# Editing a nanobody against pyridoxamine-phosphate oxidase

The starting design is a nanobody (VHH) modelled against pyridoxamine-phosphate oxidase from Cyclobacteriaceae. All structures and binding outcomes here are computer predictions, not measurements.

Target sequence: MLIKKEYSYDTSFQAIKHELHRGVLDKKHPFRFVVLSTIGVHGPDSRYTVLRAVDEGLHFFIYTDSRSEKVKELQAQPFAALLFYHPKKRFQVRIQVKSLIHHQNDIAQQHWKKVQGEGRKAYNSILSPGTSIEIPDEAFAWNENLEDFFFFTVLELIPSSIELLQLNALEHLRIKFTAVNDQWSGQWLAP

Starting nanobody: QVQLVESGGGLVQAGGSLRLSCAASGFTFSDSAMYWYRQAPGKEREWVAAISSDGSITRYADSVKGRFTISRDNAKNTVYLQMNSLKPEDTAVYYCNVDVYSRGKGLNEYWGQGTQVTVSA

Predicted complex (target, then binder):
């Protein structure tokens, strides 16, 4: 349980914000994995991604490959959603975001410095993500120079709303925060 | 058995400094982020500071930013909170906190017993 019905809006918002930060501070926290939902050509598209950073302005950072379907989809339609679930505390966080794509710019380079060793292979594969192959071993080929970040892409996701649904038998709590002029305004909702 | 034991609290005059320690045992300390919380009389427990498992990332509540510093010594299984420029509104019980993953039990949250900090005018 993350919040109580007696909490003020500010107390509830600080609790949610802190739990999101725990997702990048603790490698075993369930918020390390997040569903990114994008607008695909044939309707909604979704996949798990790894939450890499949350800054003090509450922007979310995810690493990907510029050749991936999610990048193509965000280039066409920059709006997306993040969905987090905490299985022990039994709550979800749903976040509406607008994406900024960083590829071969200063921000991508700064984040590339944080990608260590063999982890750089994920962004230096010979075949682009989603390429059809006949057997799995065809995908296990990487460019020789792992220092290059030609395909490395950082998604910066800027929230416009943050919504919590907390499960407690028959007394679920639902609360939504909306960003207005760099301020967050809270509203209780019916579960 | 996960155990967190805070120490270093006490009475201090406004503008003074204190250093809190939290000795941890019963889990792999170097794998876990560590957190400080506080609870003032009549208030809800609130987050104060956080530090990543390797110490490379720190975060602070706005009310303590610039005055408090969180640090850790993974060789001693200890997390610290250096509190400078203390104010009467910093008066609270300070708690150490951790999430620990156990195979079969999943992720569980643990709290220390707390240490009292009192800041007099």
């Amino acid at each position: 349980m993350l919040i109580k019905k007696e909490y003020s809006y500010d107390t509830s918002f600080q609790a949610i914000k802190h739990e999101l930060h725990r997702g990048v501070l603790d490698k075993k926290h369930p918020f390390r994995f997040v569903v990114l939902s994008t607008i695909g050509v044939h309707g909604p598209d979704s996949r798990y991604t790894v939450l890499r950073a949350v800054d003090e302005g509450l922007h979310f950072f995810i690493y990907t490959d510029s050749r991936s379907e999610k990048v193509k989809e965000l280039q066409a339609q920059p709006f997306a959603a993040l969905l987090f679930y905490h299985p022990k505390k039994r709550f979800q966080v749903r976040i509406q975001v607008k994406s900024l794509i960083h590829h071969q710019n200063d921000i991508a380079q700064q984040h590339w410095k944080k990608v260590q060793g063999e982890g750089r292979k994920a962004y230096n594969s010979i075949l682009s993500p989603g390429t059809s192959i006949e057997i799995p071993d065809e995908a296990f080929a990487w460019n020789e120079n792992l220092e290059d970040f030609f395909f490395f892409t950082v998604l910066e996701l800027i929230p416009s709303s943050i919504e919590l649904l907390q499960l407690n038998a028959l007394e679920h709590l639902r609360i939504k925060f909306t960003a207005v002029n760099d301020q967050w305004s809270g509203q209780w909702l019916a579960p | 058995q996960v155990q967190l034991v805070e120490s270093g609290g006490g009475l201090v005059q406004a503008g003074g400094s204190l250093r809190l320690s939290c000795a941890a045992s019963g889990f792999t300390f170097s794998d876990s982020a560590m957190y400080w919380y506080r609870q003032a009389p009549g208030k809800e427990r609130e987050w104060v500071a956080a530090i990543s498992s390797d110490g490379s990332i720190t975060r602070y509540a706005d009310s303590v930013k610039g005055r408090f510093t969180i640090s850790r010594d993974n060789a001693k299984n200890t997390v610290y909170l250096q509190m400078n420029s203390l104010k009467p509104e910093d008066t609270a019980v300070y708690y150490c906190n951790v999430d620990v993953y156990s195979r079969g039990k999943g992720l569980n949250e643990y709290w220390g017993q707390g240490t009292q900090v009192t800041v007099s005018a």

Residues are numbered sequentially along each chain, not by an antibody scheme. The nanobody lies against a target helix bearing His18, Arg22 and Leu25. Its Tyr35, Tyr37 and Trp47 meet His18, while its Ala33, Ile57 and Arg59 gather around Leu25. CDR3 engages target Arg22 and the loops carrying Lys28, Lys88 and Lys89.

Each round edits the current lead, the best nanobody so far, and is judged against it.

## CDR3 and the basic patch

Round 1. Binder Asp99 forms a salt bridge with target Arg22 but sits near the like charge of target Asp26. What does D99Y do?

Result: The edit is expected to reduce affinity sharply, and no reliable pose emerges. Tyrosine gives up the salt bridge, and its long aromatic side chain may not fit here.

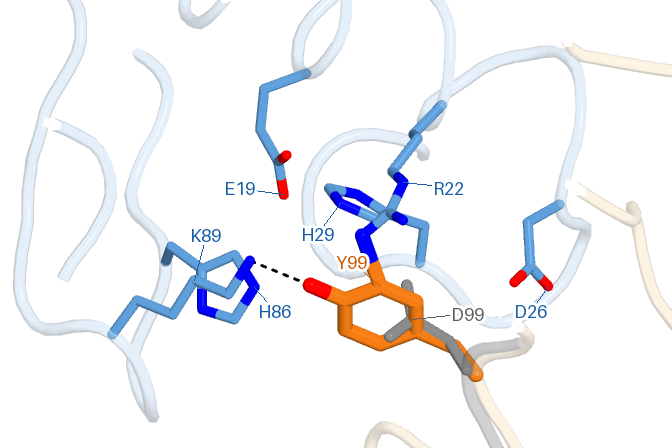
D99Y near target Arg22, Asp26 and His29, with the old side chain gray, the new one orange and target residues blue. The close-ups each come from a single predicted structure, whose polar contacts are dashed; a bond that most other predictions lack is treated as absent in the text.

Round 2. Gly106 in CDR3 only grazes target Lys88. How does G106A fare?

Result: Predicted affinity falls. Ala106 packs against Lys88 and binder Asn108 hydrogen-bonds to it, but binder Lys105 loses its backbone bond there and Leu107 leaves target Lys28. The loop may need glycine's flexibility.

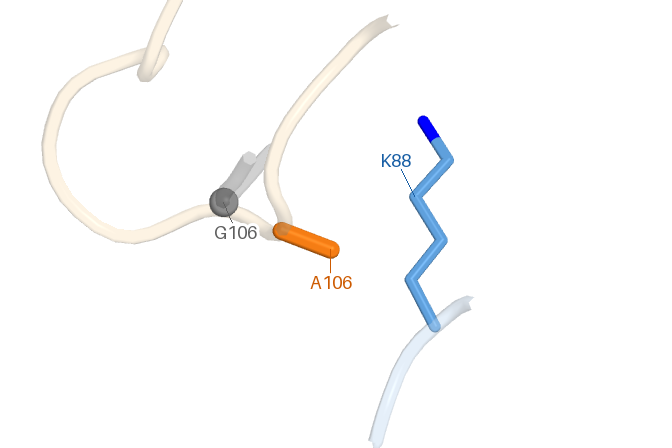
G106A beside target Lys88.

Round 3. Binder Leu107 rests against target Lys28 and Pro30. What follows from L107W?

Result: A large reduction in affinity is expected. The model cannot place the binder with confidence, perhaps because the indole is too bulky for this spot.

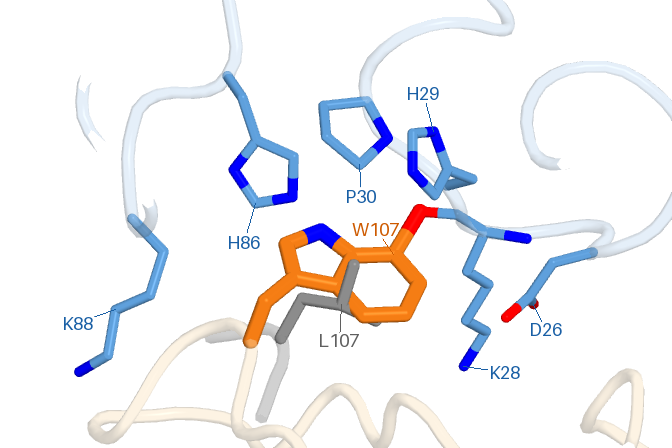
L107W among target Lys28, His29, Pro30 and Lys88.

Round 4. What about L107V, at that same contact with target Lys28 and Pro30?

Result: Expected affinity is about unchanged, and the lead keeps leucine. Valine holds Pro30 without reaching Lys28, so a shorter aliphatic group seems sufficient.

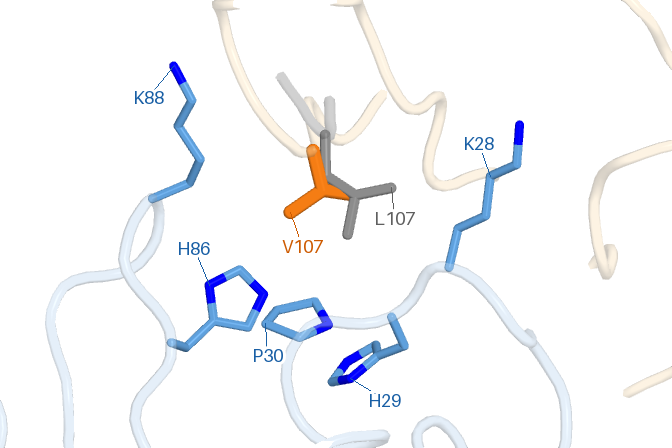
L107V near target Lys28, His29 and Pro30.

## The helix face and the Lys88 loop

Round 5. Ala50 in CDR2 lies at the edge of contact with target Leu25. What is the effect of A50Y?

Result: The edit is expected to reduce affinity greatly, leaving no dependable pose. A ring probably crowds the space between the nanobody and the helix.

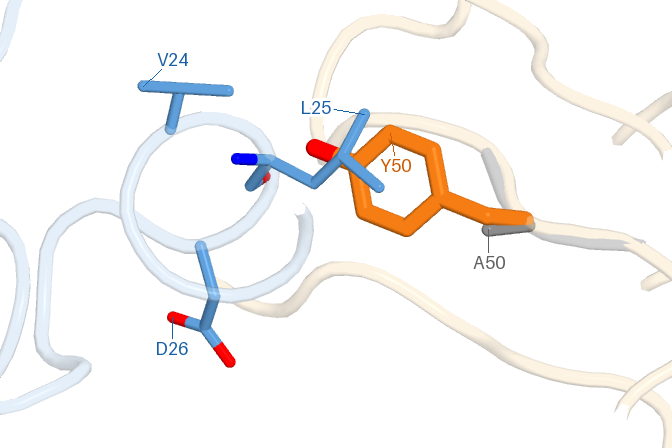
A50Y laid onto the earlier design's pose, near target Val24, Leu25 and Asp26.

Round 6. Lys105 in CDR3 makes a backbone hydrogen bond to target Lys88. How does K105S compare?

Result: No real change in affinity is predicted, and the edit is not kept. Serine makes the same bond, which suggests the side chain matters little.

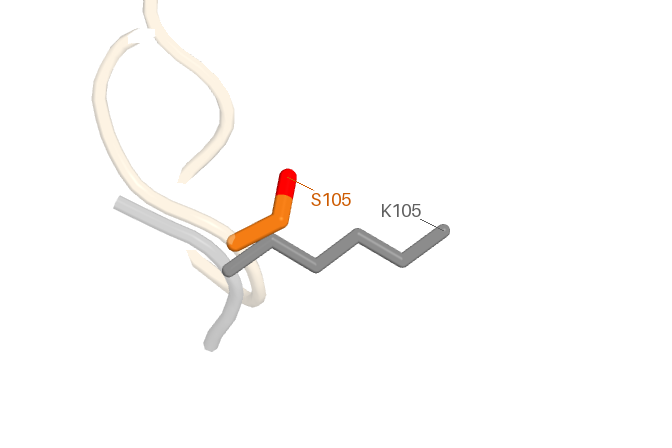
K105S, with no target residue close enough to be drawn.

Round 7. Tyr35 in CDR1 packs against target His18 and Arg22. What happens with Y35W?

Result: Affinity is expected to drop steeply, and the binder's placement becomes uncertain. Tryptophan is wider and lacks the hydroxyl, so it may match the helix surface poorly.

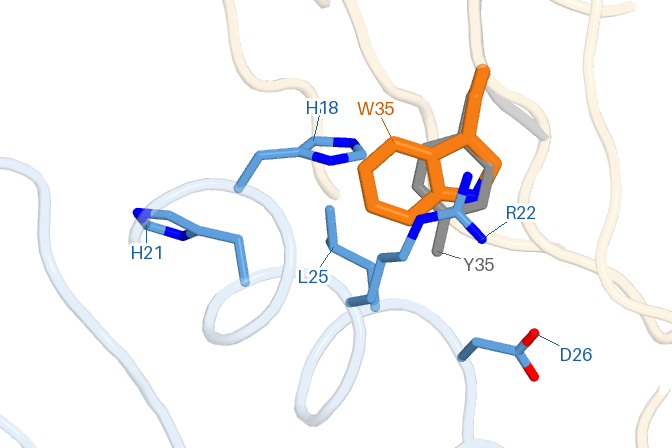
Y35W facing target His18, Arg22, Leu25 and Asp26.

Round 8. Ser53 in CDR2 brushes target Leu25. What comes of S53T?

Result: Predicted affinity holds level, so serine stays. Threonine also only skims Leu25. Elsewhere, binder Asp99 moves away from target Asp26 and binder Leu107 slips off target Lys28, with no evident net effect.

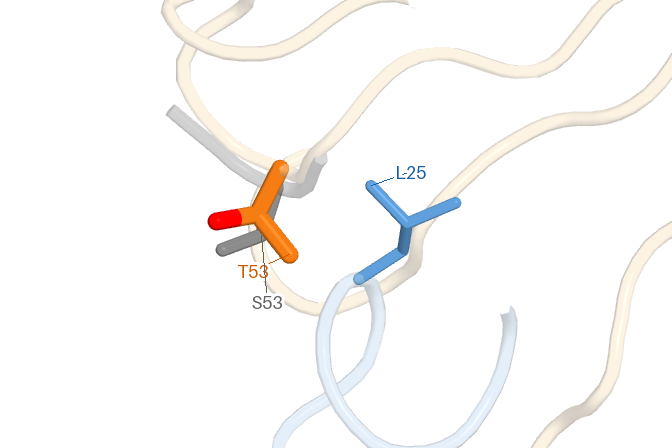
S53T beside target Leu25.

## Around target Arg22 and the neighboring strand

Round 9. Binder Asp99 still pairs with target Arg22, close to target Asp26. What does D99S do?

Result: The edit is expected to enhance affinity, and it enters the current lead. Ser99 hydrogen-bonds to Arg22, binder Tyr35 now packs against and hydrogen-bonds to Asp26, and binder Arg59 reaches target Glu56. Binder Ala33, Lys105 and Leu107 lose contacts with target Asp26, Lys88 and Lys28, respectively. Removing the repulsion with a compact polar residue probably outweighs the lost salt bridge.

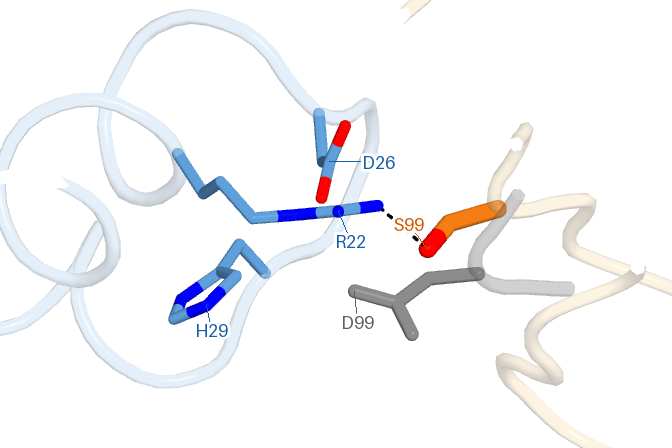
D99S near target Arg22, Asp26 and His29.

Round 10. In the current lead, CDR2's Arg59 packs against target His21, Asp55 and Glu56, and hydrogen-bonds to His21 and the target's Val54 backbone. How does R59L fare?

Result: Affinity is expected to stay much the same, and arginine remains. Leucine retains only the His21 packing, and binder Asp62 loses a salt bridge to target Lys17. New links from binder Asp31 to target Lys27 and binder Ser99 to target Asp26 may compensate.

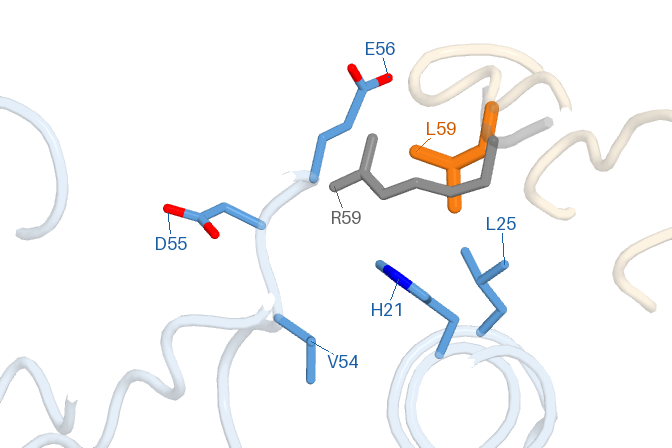
R59L near target His21, Val54, Asp55 and Glu56.

Round 11. Binder Ser99 hydrogen-bonds to target Arg22. What follows from S99T?

Result: A reduction in affinity is expected. Threonine keeps the bond, but binder Glu109 loses its salt bridge to target Lys89. Branching next to the backbone may disturb CDR3.

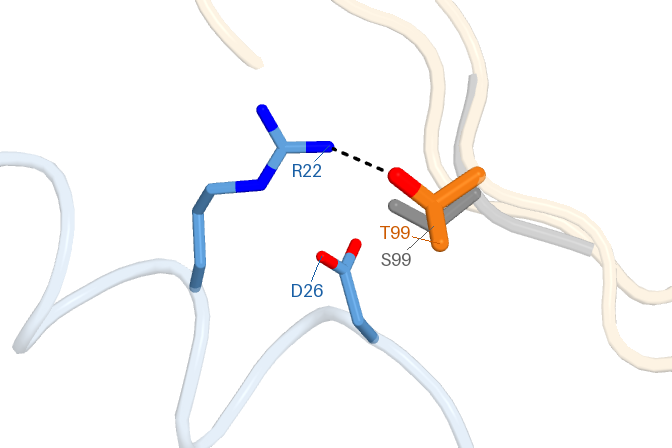
S99T beside target Arg22 and Asp26.

Round 12. Asn97, at the base of CDR3, also hydrogen-bonds to target Arg22. What is the effect of N97G?

Result: This edit is expected to enhance affinity and joins D99S in the current lead. Glycine makes no lasting target contact, but binder Glu109 now packs against Arg22, binder Ser99 bonds to target Asp26, and binder Asp31 forms a salt bridge with target Lys27. The freed space may let neighboring residues settle more favorably.

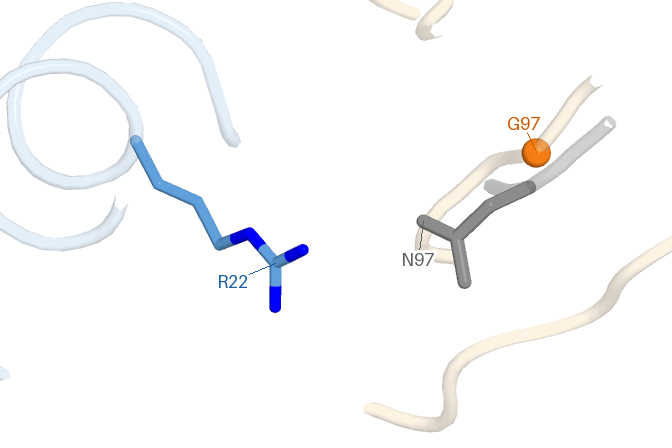
N97G beside target Arg22.

## Target Leu25 and the adjoining loop

Round 13. Binder Leu107 now packs against target His29 and makes a backbone hydrogen bond to target Lys88. How does L107H compare?

Result: Predicted affinity declines. Histidine keeps the Lys88 bond, packs against target Lys28 and bonds to the backbone of target Lys27 and Lys28, while binder Trp47 gains target Lys17. However, the His29 packing and binder Ser99's bond to target Asp26 disappear. The added polar contacts apparently cannot replace an aliphatic fit.

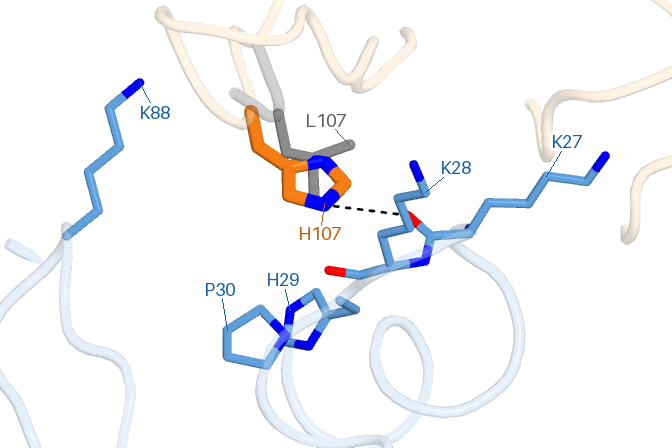
L107H near target Lys27, Lys28, His29 and Lys88.

Round 14. Ser52 in CDR2 makes only glancing contact with target Leu25. What comes of S52A?

Result: Little change in affinity is expected, and the lead is unaltered. Alanine stays just as peripheral. Binder Arg59 gains a salt bridge to target Glu56 while binder Asp31 loses its own to target Lys27, possibly an even trade.

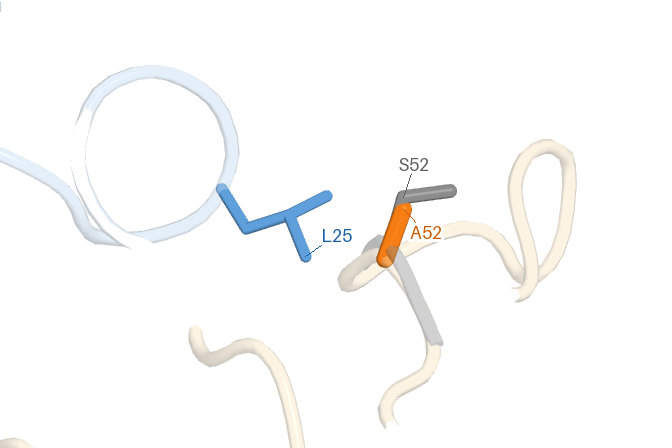
S52A beside target Leu25.

Round 15. Binder Tyr35 now spans target His18, Arg22, Leu25 and Asp26, hydrogen-bonding to Asp26. What happens with Y35V?

Result: The edit is expected to reduce affinity severely, and no trustworthy pose is found. With both larger and smaller replacements faring badly, the site seems to need tyrosine's shape and perhaps its hydroxyl.

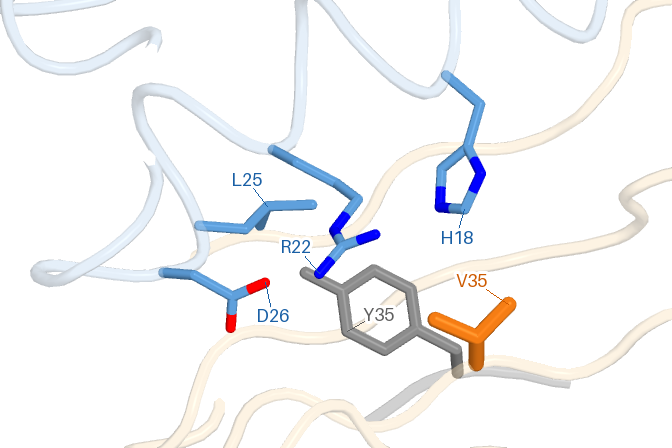
Y35V facing target His18, Arg22, Leu25 and Asp26.

Round 16. Binder Leu107 lies against target His29, its backbone bonded to target Lys88. What does L107D do?

Result: Lower affinity is predicted. Only the backbone bond survives, and binder Ser99 again loses target Asp26. Aspartate forms no salt bridge with the nearby lysines, so it probably sacrifices nonpolar packing for no return.

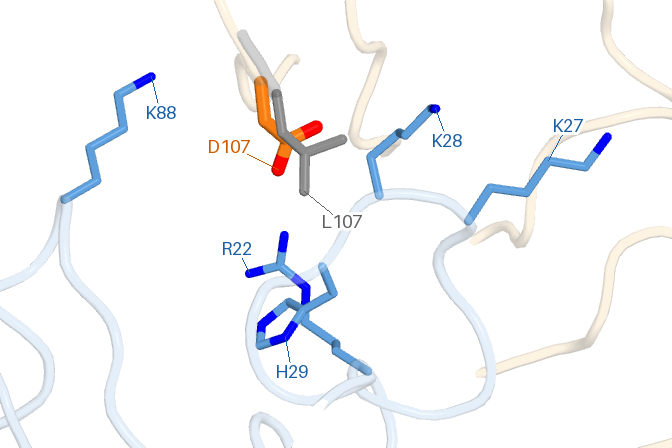
L107D near target Lys28, His29 and Lys88.

Round 17. Ile57 in CDR2 packs against target Leu25. How does I57L fare?

Result: Expected affinity falls sharply. Leucine still touches Leu25, binder Arg59 gains a salt bridge to target Glu56, and binder Lys65 approaches the like charge of target Lys17. These contacts do not readily explain so large a loss.

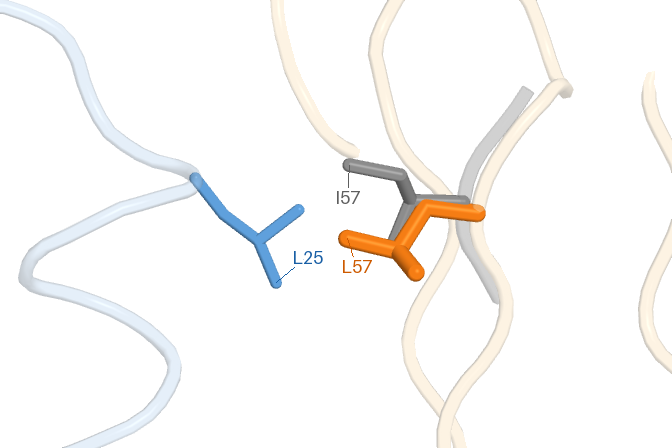
I57L against target Leu25.

Round 18. Binder Ser99 hydrogen-bonds to target Asp26. What follows from S99H?

Result: The edit is expected to leave affinity about the same and is not adopted. Histidine packs against and hydrogen-bonds to both Asp26 and target Arg22. Some rings evidently can fit here, at least with binder Gly97 nearby.

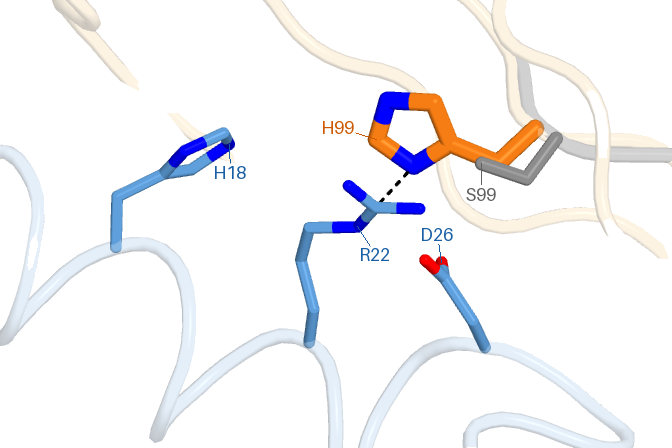
S99H near target His18, Arg22 and Asp26.

## What this target wants from a binder

The best design carries D99S and N97G. It has a confidently modelled interface and is expected to bind far more strongly than the start.

Final nanobody: QVQLVESGGGLVQAGGSLRLSCAASGFTFSDSAMYWYRQAPGKEREWVAAISSDGSITRYADSVKGRFTISRDNAKNTVYLQMNSLKPEDTAVYYCGVSVYSRGKGLNEYWGQGTQVTVSA

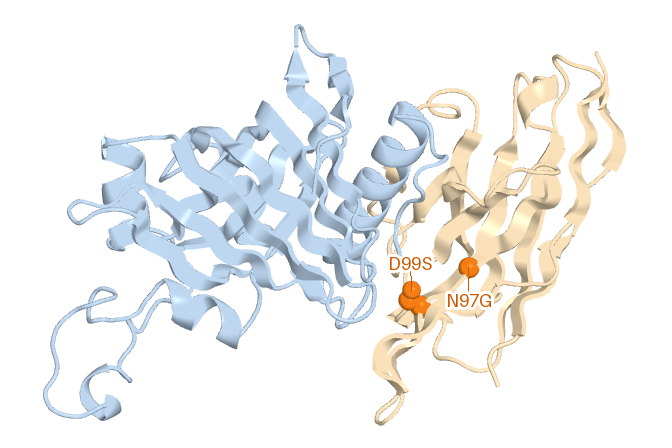
The whole final complex, with the target pale blue, the binder pale orange and side chains that differ from the start as orange spheres.

The predictions favor a binder that covers the target helix with aromatic residues: Tyr35 reaching from His18 to Asp26, with Tyr37 and Trp47 against His18. Beside target Leu25, they favor isoleucine at binder position 57 and alanine over tyrosine at 50.

Near target Arg22 and Asp26, they favor glycine at 97 and an uncharged hydrogen-bonding residue at 99. Serine suits that position, as does histidine alongside Gly97, whereas threonine and tyrosine fare worse in the designs tested. Further along CDR3, the preference is for glycine at 106 and a modest aliphatic side chain at 107.

Salt bridges complete the modelled interface: binder Glu109 with target Arg22 and Lys89, and binder Asp31, Glu44 and Asp62 with target Lys27, Lys4 and Lys17, respectively. These binder positions are not tested directly. Positions 52, 53, 59 and 105 tolerate the edits tried.

The predictions argue against replacing Tyr35 or Ile57, placing an acid at 99 beside target Asp26, or putting bulky or polar groups at 107. Extra contacts alone do not reliably raise predicted affinity.